Target, a DsrE/DsrF-like family protein from Thermodesulfobacteriales: MALKLLLHVPDAARYKVALNMGINFLKTRKEGETLTARVLVNAQGITVLLEDDSQADEKRKLFMELGGEIYFCENAMKAFDVPKEKVPAGCFTVPAGIRALVEWQEEGFRYVRA

Starting antibody Fv: VH: QVQLVQSGAEVKKPGSSVKVSCKASGGLLYNFPYSWVRQAPGQGLEWMGWISVKHGKTNYAQKFQGRVIITADESSNTAYMELNSLKSEDTAVYYCAKMLRITPTPYSKDRNYFIDIWGQGTMVTVSS VL: DIVLTQTPLSLPVSLGDQASISCRSSQSLLSSDGINVLHWYLQKPGQSPKLLIYKASSRDSGVPDRFSGSGSGTDFTLKISRVEAEDLGVYFCSQSYDPYGITFGAGTKLELK

In silico complex, binder last:
């Protein structure tokens, strides 16, 4: 059995909540289940990369340790002047976040707007 | 936060072997590569090799080829490093360390990693 | 193997001083993505190394802003704007550009005069 969660973060204020939702989801894994969780940050949400927030950093690390993946939209990074070096180690970027959201839903990810 | 807890200090005779364990807590060993690094007393750091359970790959530094075996047990969330044919110059503190991927783009050929978190170290003393 | 040369090997300071440590690589550490694959670690007495700076200039979570890393290609610098007692120890640069041969500099011991 495989469950695929896609958490969309277009608003920076919802970033930590989205990470908590992903952590909670991954912790529900039962024996024999495969759980996949992706966070996609775009729009104004991208400004989390410019913030110094130790709680967000802690949640990000835990989400990743549980197998979660975080993707930042490059178009949003350009729009908000976020340099690529601000992306934390172990995280990813995609050229266009909105396209990734559509493609991953075609792959069976269940969309949740955080 | 991930913590790496290593097995206790060992005293070994030349010619024997040692196997050091590294248990991860607060995260899954499967999700990241792990390196082993040693430090002889008063000396610098020497990389020995790494393992990626997720990718089914192991890589050893040339100096240790044929003497070192790095393994992992997913059920116990524990990595292991075994060093054979011990000599007195193998006296050192042995560290396990978790690695993170540097390159953010999934299509990049450069898939570099760096050491993020270190275990507390295991002193191995080789003496007759 | 990629050789990292640290200078100085010993750096005596007074508390409150600025400190600067150099790391020179035998070849470029700049990846095709424009990332410098050079990192800095601090080993305090009796402790394991801890990450300070990765990718030449990115501070690890919880590292004070008095630590800064700079440089590109073959020449890199770690600076401490005002040395505090907790900063004493041995600083190592490390490269992981070569996925089959991670190497470390010899270390720089930051110590009181």
């Amino acid at each position: 059995m495989a469950l695929k969660l896609l958490l969309h973060v277009p608003d920076a204020a919802r970033y930590k909540v989205a990470l908590n939702m992903g952590i909670n989801f991954l912790k529900t894994r039962k024996e024999g289940e495969t759980l996949t969780a992706r966070v996609l940050v775009n729009a104004q949400g991208i400004t989390v990369l410019l913030e110094d927030d130790s709680q967000a950093d802690e949640k990000r690390k835990l989400f990743m340790e549980l197998g979660g993946e975080i993707y930042f939209c490059e178009n949003a990074m350009k729009a908000f002047d976020v340099p690529k070096e601000k992306v934390p180690a172990g995280c990813f970027t995609v050229p266009a976040g909105i396209r990734a959201l559509v493609e991953w839903q075609e792959e069976g990810f269940r969309y949740v707007r955080a | 936060q991930v913590q790496l807890v290593q097995s206790g200090a060992e005293v070994k005779k030349p010619g024997s072997s040692v196997k050091v364990s590294c248990k991860a807590s607060g995260g899954l060993l499967y999700n990241f590569p792990y390196s082993w690094v040693r430090q002889a007393p008063g000396q610098g750091l020497e990389w020995m090799g790494w393992i990626s359970v997720k990718h089914g790959k192991t890589n050893y530094a040339q100096k240790f080829q044929g003497r070192v075996i790095i393994t992992a047990d997913e059920s116990s969330n524990t990595a292991y490093m075994e060093l054979n044919s011990l000599k007195s110059e193998d006296t050192a503190v042995y560290y396990c360390a978790k690695m993170l991927r540097i390159t953010p783009t999934p299509y990049s050929k450069d898939r570099n990693y760096f050491i993020d978190i270190w275990g507390q170290g295991t002193m191995v003393t080789v003496s007759s | 193997d990629i050789v990292l040369t640290q200078t100085p090997l010993s750096l005596p300071v007074s508390l409150g001083d600025q400190a600067s440590i150099s790391c020179r690589s035998s070849q470029s550490l700049l990846s095709s993505d424009g990332i410098n694959v050079l990192h800095w670690y601090l080993q305090k007495p009796g402790q394991s190394p801890k990450l300070l700076i990765y990718k030449a200039s990115s501070r690890d979570s919880g590292v004070p802003d008095r630590f800064s890393g700079s440089g590109s290609g073959t020449d890199f610098t770690l600076k401490i704007s005002r040395v505090e007692a907790e900063d004493l120890g041995v600083y190592f640069c490390s490269q992981s550009y070569d996925p089959y041969g991670i190497t470390f500099g010899a270390g720089t011991k930051l110590e009181l005069k």

The site comprised helical residues including K61, M64, E65 and L66, the loop from V87 to C91, and strand residues Y71, F92 and T93. Target residues carry no prefix, while H: and L: mark the binder's heavy and light chains, each numbered sequentially. Initially, CDR-H1 lay against M64 and E65, and CDR-H3 reached from E65 to the A89–T93 stretch. All structures and binding effects are computed estimates that await experimental confirmation.

## Trial 1: H:R101P

Variant H:R101P had lower predicted affinity than the parent sequence, the best design so far. In CDR-H3, H:R101 had packed on F92 and formed a backbone-to-backbone hydrogen bond with G90. The variant could not be placed confidently. Proline removes both the long side chain and the backbone NH, and either loss could have contributed.

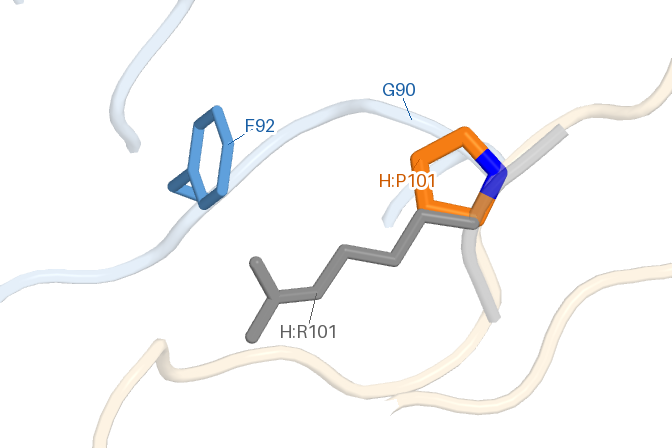
H:R101P laid onto the earlier pose near G90 and F92, with the old side chain gray, the new one orange and target residues blue. Each close-up shows one of several predicted models, with close polar atoms joined by dashes; the text counts only contacts that most of the models share.

## Trial 2: L:Y54F

L:Y54F had essentially no effect on predicted binding and was not retained. The framework tyrosine had packed on A89, and phenylalanine packed on both P88 and A89, suggesting that the hydroxyl was dispensable. The pose also shifted, bringing L:R59 near the like-charged K86 and breaking the H:R101–G90 hydrogen bond.

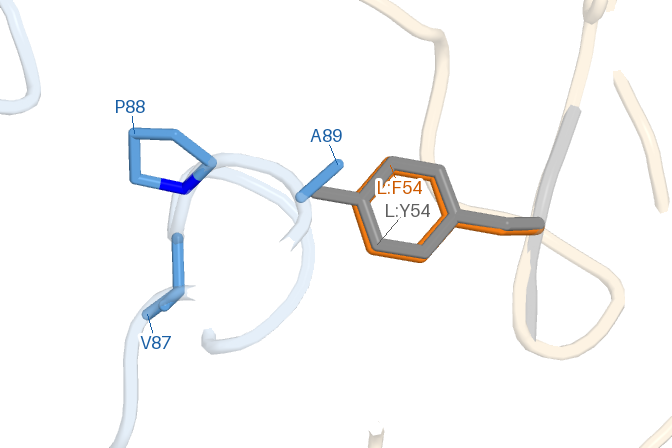
L:Y54F near V87, P88 and A89, with the old binder laid onto the new pose.

## Trial 3: H:K98L

Modelled target engagement was greatly reduced by H:K98L. This CDR-H3 lysine had packed against E65 and formed a salt bridge with it, whereas the variant had no reliable pose. Leucine cannot pair with a carboxylate, so the loss of charge was a likely cause.

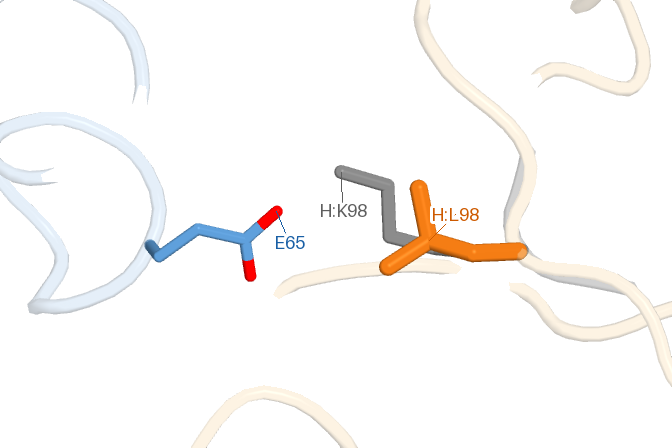
H:K98L laid onto the earlier pose beside E65.

## Trial 4: H:R101A

H:R101A was predicted to render the binder much less potent than the parent sequence. No dependable pose replaced the contacts with G90 and F92. Alanine keeps the backbone NH yet suffered a larger setback than proline, which pointed to the arginine side chain, perhaps through its packing on F92.

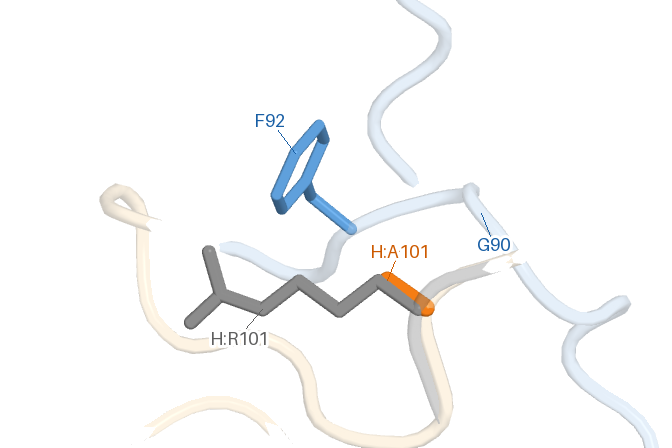
H:R101A laid onto the earlier pose near G90 and F92.

## Trial 5: H:T105N

Variant H:T105N had higher predicted affinity and became the parent sequence. The CDR-H3 threonine had only grazed E74, K84 and T93, and asparagine grazed T93 alone. These contacts did not explain the gain, although replacing a β-branched residue between two prolines might have eased the loop's conformation.

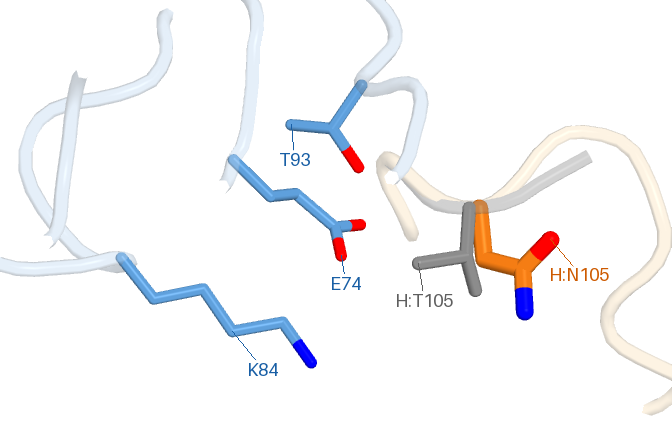
H:T105N with E74, K84 and T93.

## Trial 6: H:N112R

H:N112R was neutral for computed binding and was set aside. Neither residue at this CDR-H3 position touched the target consistently, so the added charge had no evident partner. Elsewhere, H:P106 gained packing on Y71, without apparent benefit.

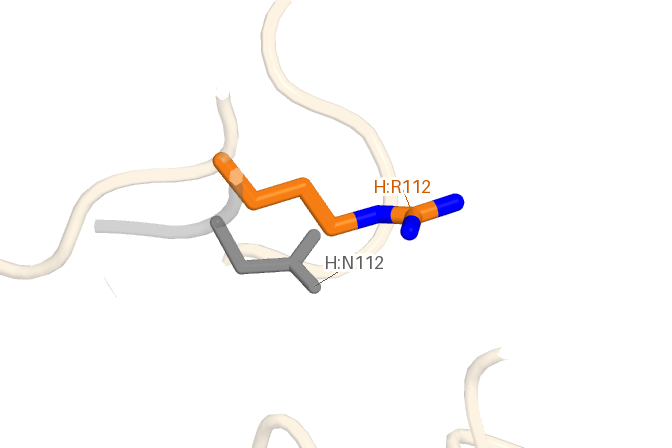
H:N112R, with no target residue close enough to be drawn.

## Trial 7: H:R101P

Applied to the parent sequence containing H:T105N, H:R101P reduced predicted engagement. Arginine had still bonded to G90 and packed on F92, and the proline variant again lacked a trustworthy pose. The nearby asparagine had evidently not made arginine dispensable.

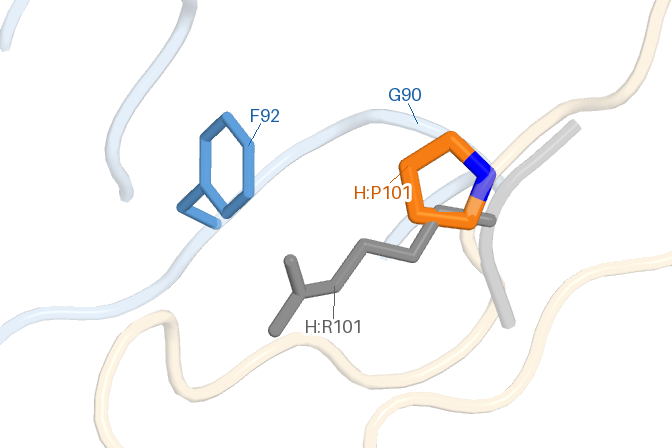
H:R101P near G90 and F92.

## Trial 8: L:D33N

L:D33N was expected to leave the binder about equally potent and was not adopted. The CDR-L1 aspartate had brushed K84, while asparagine made no lasting contact. Any attraction between the opposite charges was probably too marginal to matter.

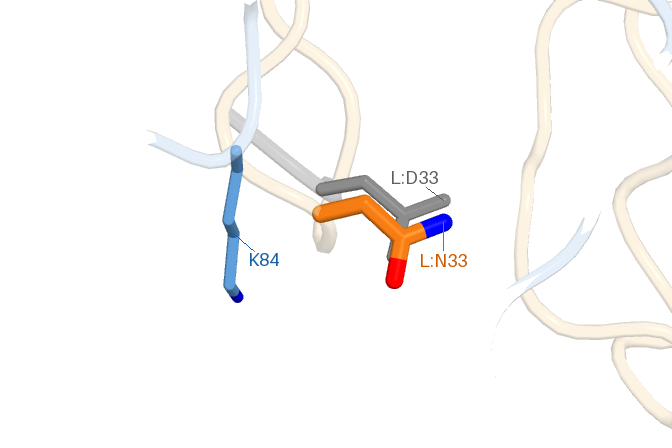
L:D33N near K84.

## Trial 9: H:L100F

Variant H:L100F had far lower predicted affinity than the parent sequence. The CDR-H3 leucine had packed on A89, but with phenylalanine the binder's position became uncertain. Both side chains are hydrophobic, so the larger, rigid ring may simply not have fitted.

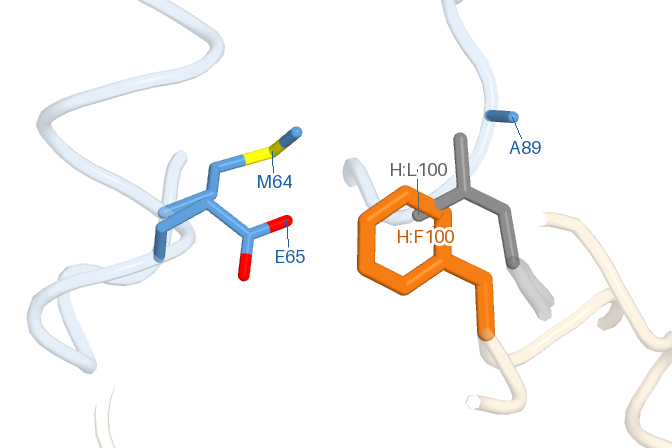
H:L100F with M64, E65 and A89.

## Trial 10: H:F114L

H:F114L was favorable for predicted binding and joined H:T105N in the parent sequence. Phenylalanine, late in CDR-H3, had packed on A89, whereas leucine scarcely reached it. Reduced contact did not itself account for the improvement. The smaller side chain may have let neighboring residues settle better around A89.

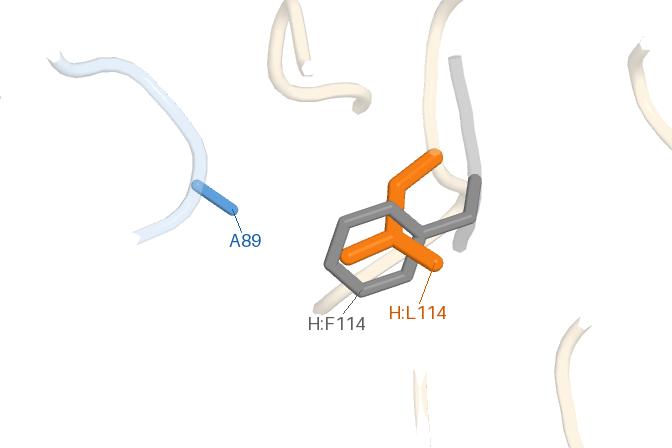
H:F114L beside A89.

## Trial 11: H:P106D

Computed target engagement was reduced by H:P106D, and the proline was kept. It had packed on F92 from CDR-H3, while aspartate held no stable contact. H:Y107 gained a hydrogen bond to E74 and packing on E74 and P95, but these did not compensate. A carboxylate probably suited the aromatic surface poorly, and the loop may also have lost rigidity.

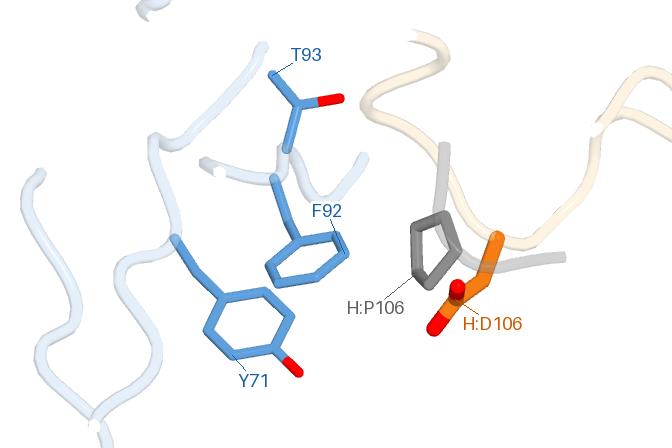
H:P106D with Y71, F92 and T93.

## Trial 12: L:D60Q

L:D60Q left predicted potency about the same and was not carried forward. The CDR-L2 aspartate had formed a salt bridge with K61, which glutamine only lightly touched. This charge pair thus appeared to contribute little, unlike that between H:K98 and E65.

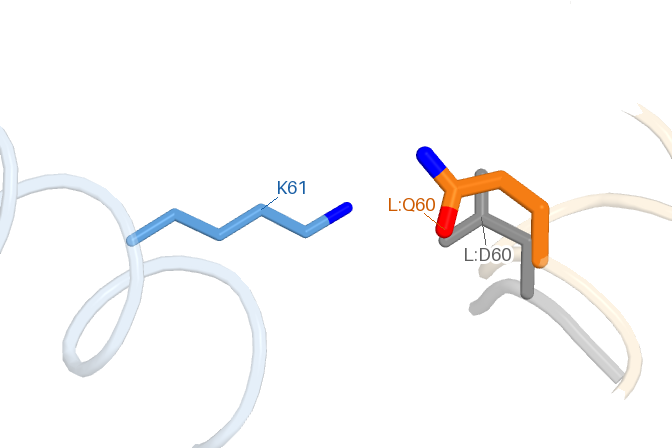
L:D60Q beside K61.

## Trial 13: H:L28I

Variant H:L28I had higher predicted affinity and was added to the parent sequence. The CDR-H1 leucine, hydrogen-bonded to E65 at the start, by now made only glancing contact with it. Isoleucine formed a backbone hydrogen bond to E65 and packed on L66. Its β-branched shape may have seated the loop better against the helix.

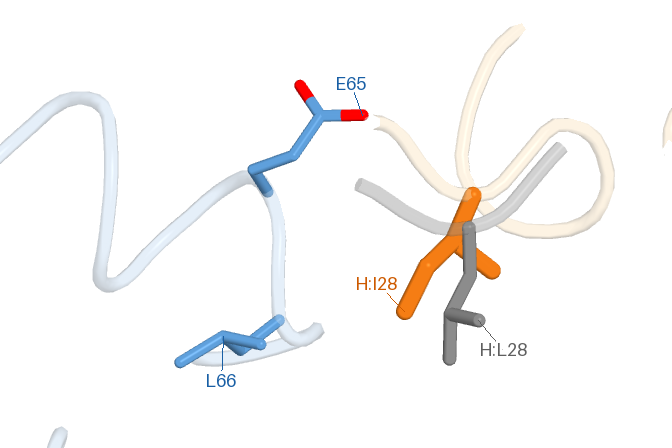
H:L28I with E65 and L66.

## Trial 14: L:G101A

L:G101A had no appreciable effect on modelled binding and was not kept. Neither glycine nor alanine at this CDR-L3 position made persistent target contact, so the added methyl group presumably had nothing on the target to pack against.

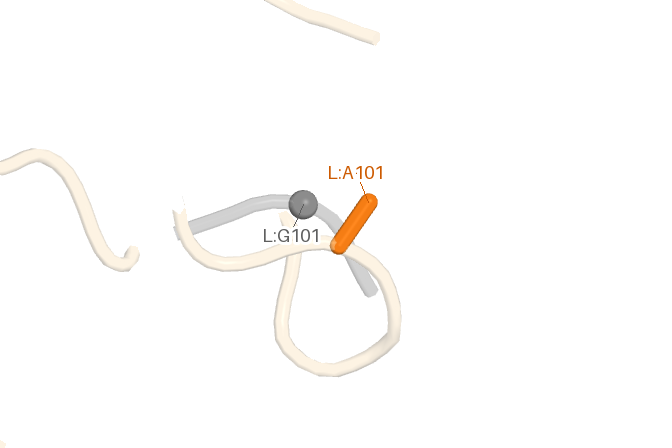
L:G101A, with no target residue near enough to be shown.

## Trial 15: H:T103N

Predicted engagement with H:T103N was comparable to that of the parent sequence, which stayed unchanged. The CDR-H3 threonine had skimmed F92, and asparagine skimmed C91 and F92. L:S61 gained a hydrogen bond to D57, while packing was lost from H:R101 and H:P104 to F92 and from H:I102 to A89. These changes may have offset one another.

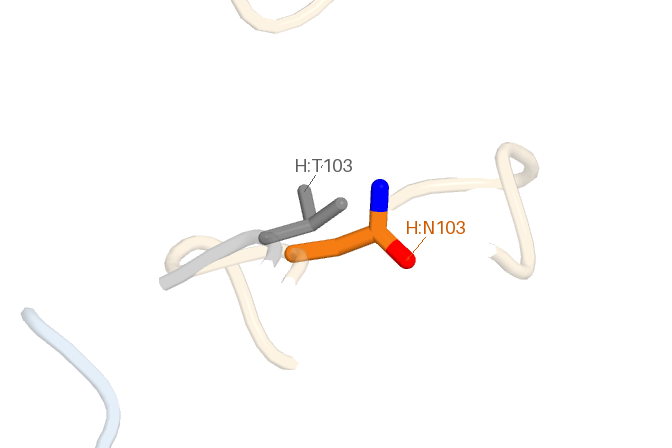
H:T103N, with no target residue within drawing range.

## Final design

The best design carried H:L28I/T105N/F114L. Its predicted binding was far better than that of the starting Fv, and its interface was modelled with moderate confidence.

Final sequence: VH: QVQLVQSGAEVKKPGSSVKVSCKASGGILYNFPYSWVRQAPGQGLEWMGWISVKHGKTNYAQKFQGRVIITADESSNTAYMELNSLKSEDTAVYYCAKMLRITPNPYSKDRNYLIDIWGQGTMVTVSS VL: DIVLTQTPLSLPVSLGDQASISCRSSQSLLSSDGINVLHWYLQKPGQSPKLLIYKASSRDSGVPDRFSGSGSGTDFTLKISRVEAEDLGVYFCSQSYDPYGITFGAGTKLELK

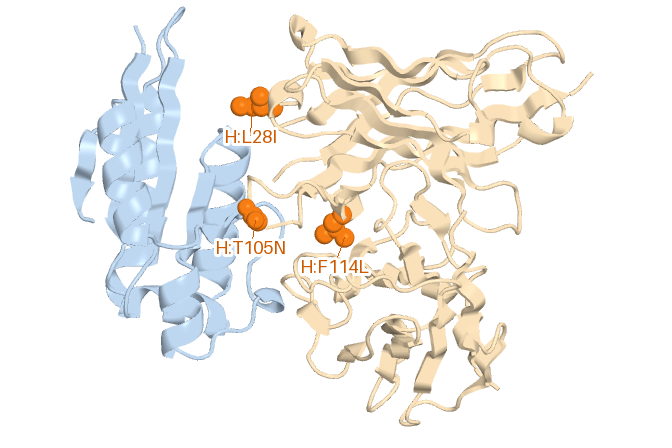
The final complex, with the target pale blue, the binder pale orange and the side chains that differ from the start as orange spheres.

## What the predictions favored

Two target patches carried the interface. On the helix, the predictions favored a positive partner for E65, supplied by H:K98, and a β-branched hydrophobic residue at H:28 to reach L66. H:V2, H:N31 and H:F32 also contacted E65 but were not varied.

Along A89–T93, they favored nonpolar packing alongside backbone hydrogen bonds from H:R101 to G90 and H:P104 to T93. Around A89, leucine was preferred to phenylalanine at both H:100 and H:114, while either tyrosine or phenylalanine served at L:54. Against F92, the long arginine at H:101 and the proline at H:106 were preferred. Asparagine was favored over threonine at H:105, for reasons the contacts left unclear.

The changes to avoid, according to the predictions, were removing the charge at H:98, placing an aromatic ring at H:100, putting alanine or proline at H:101, and introducing an acid at H:106. The light-chain charges near K61 and K84, and the substitutions tried at H:103, H:112 and L:101, made little difference to computed binding.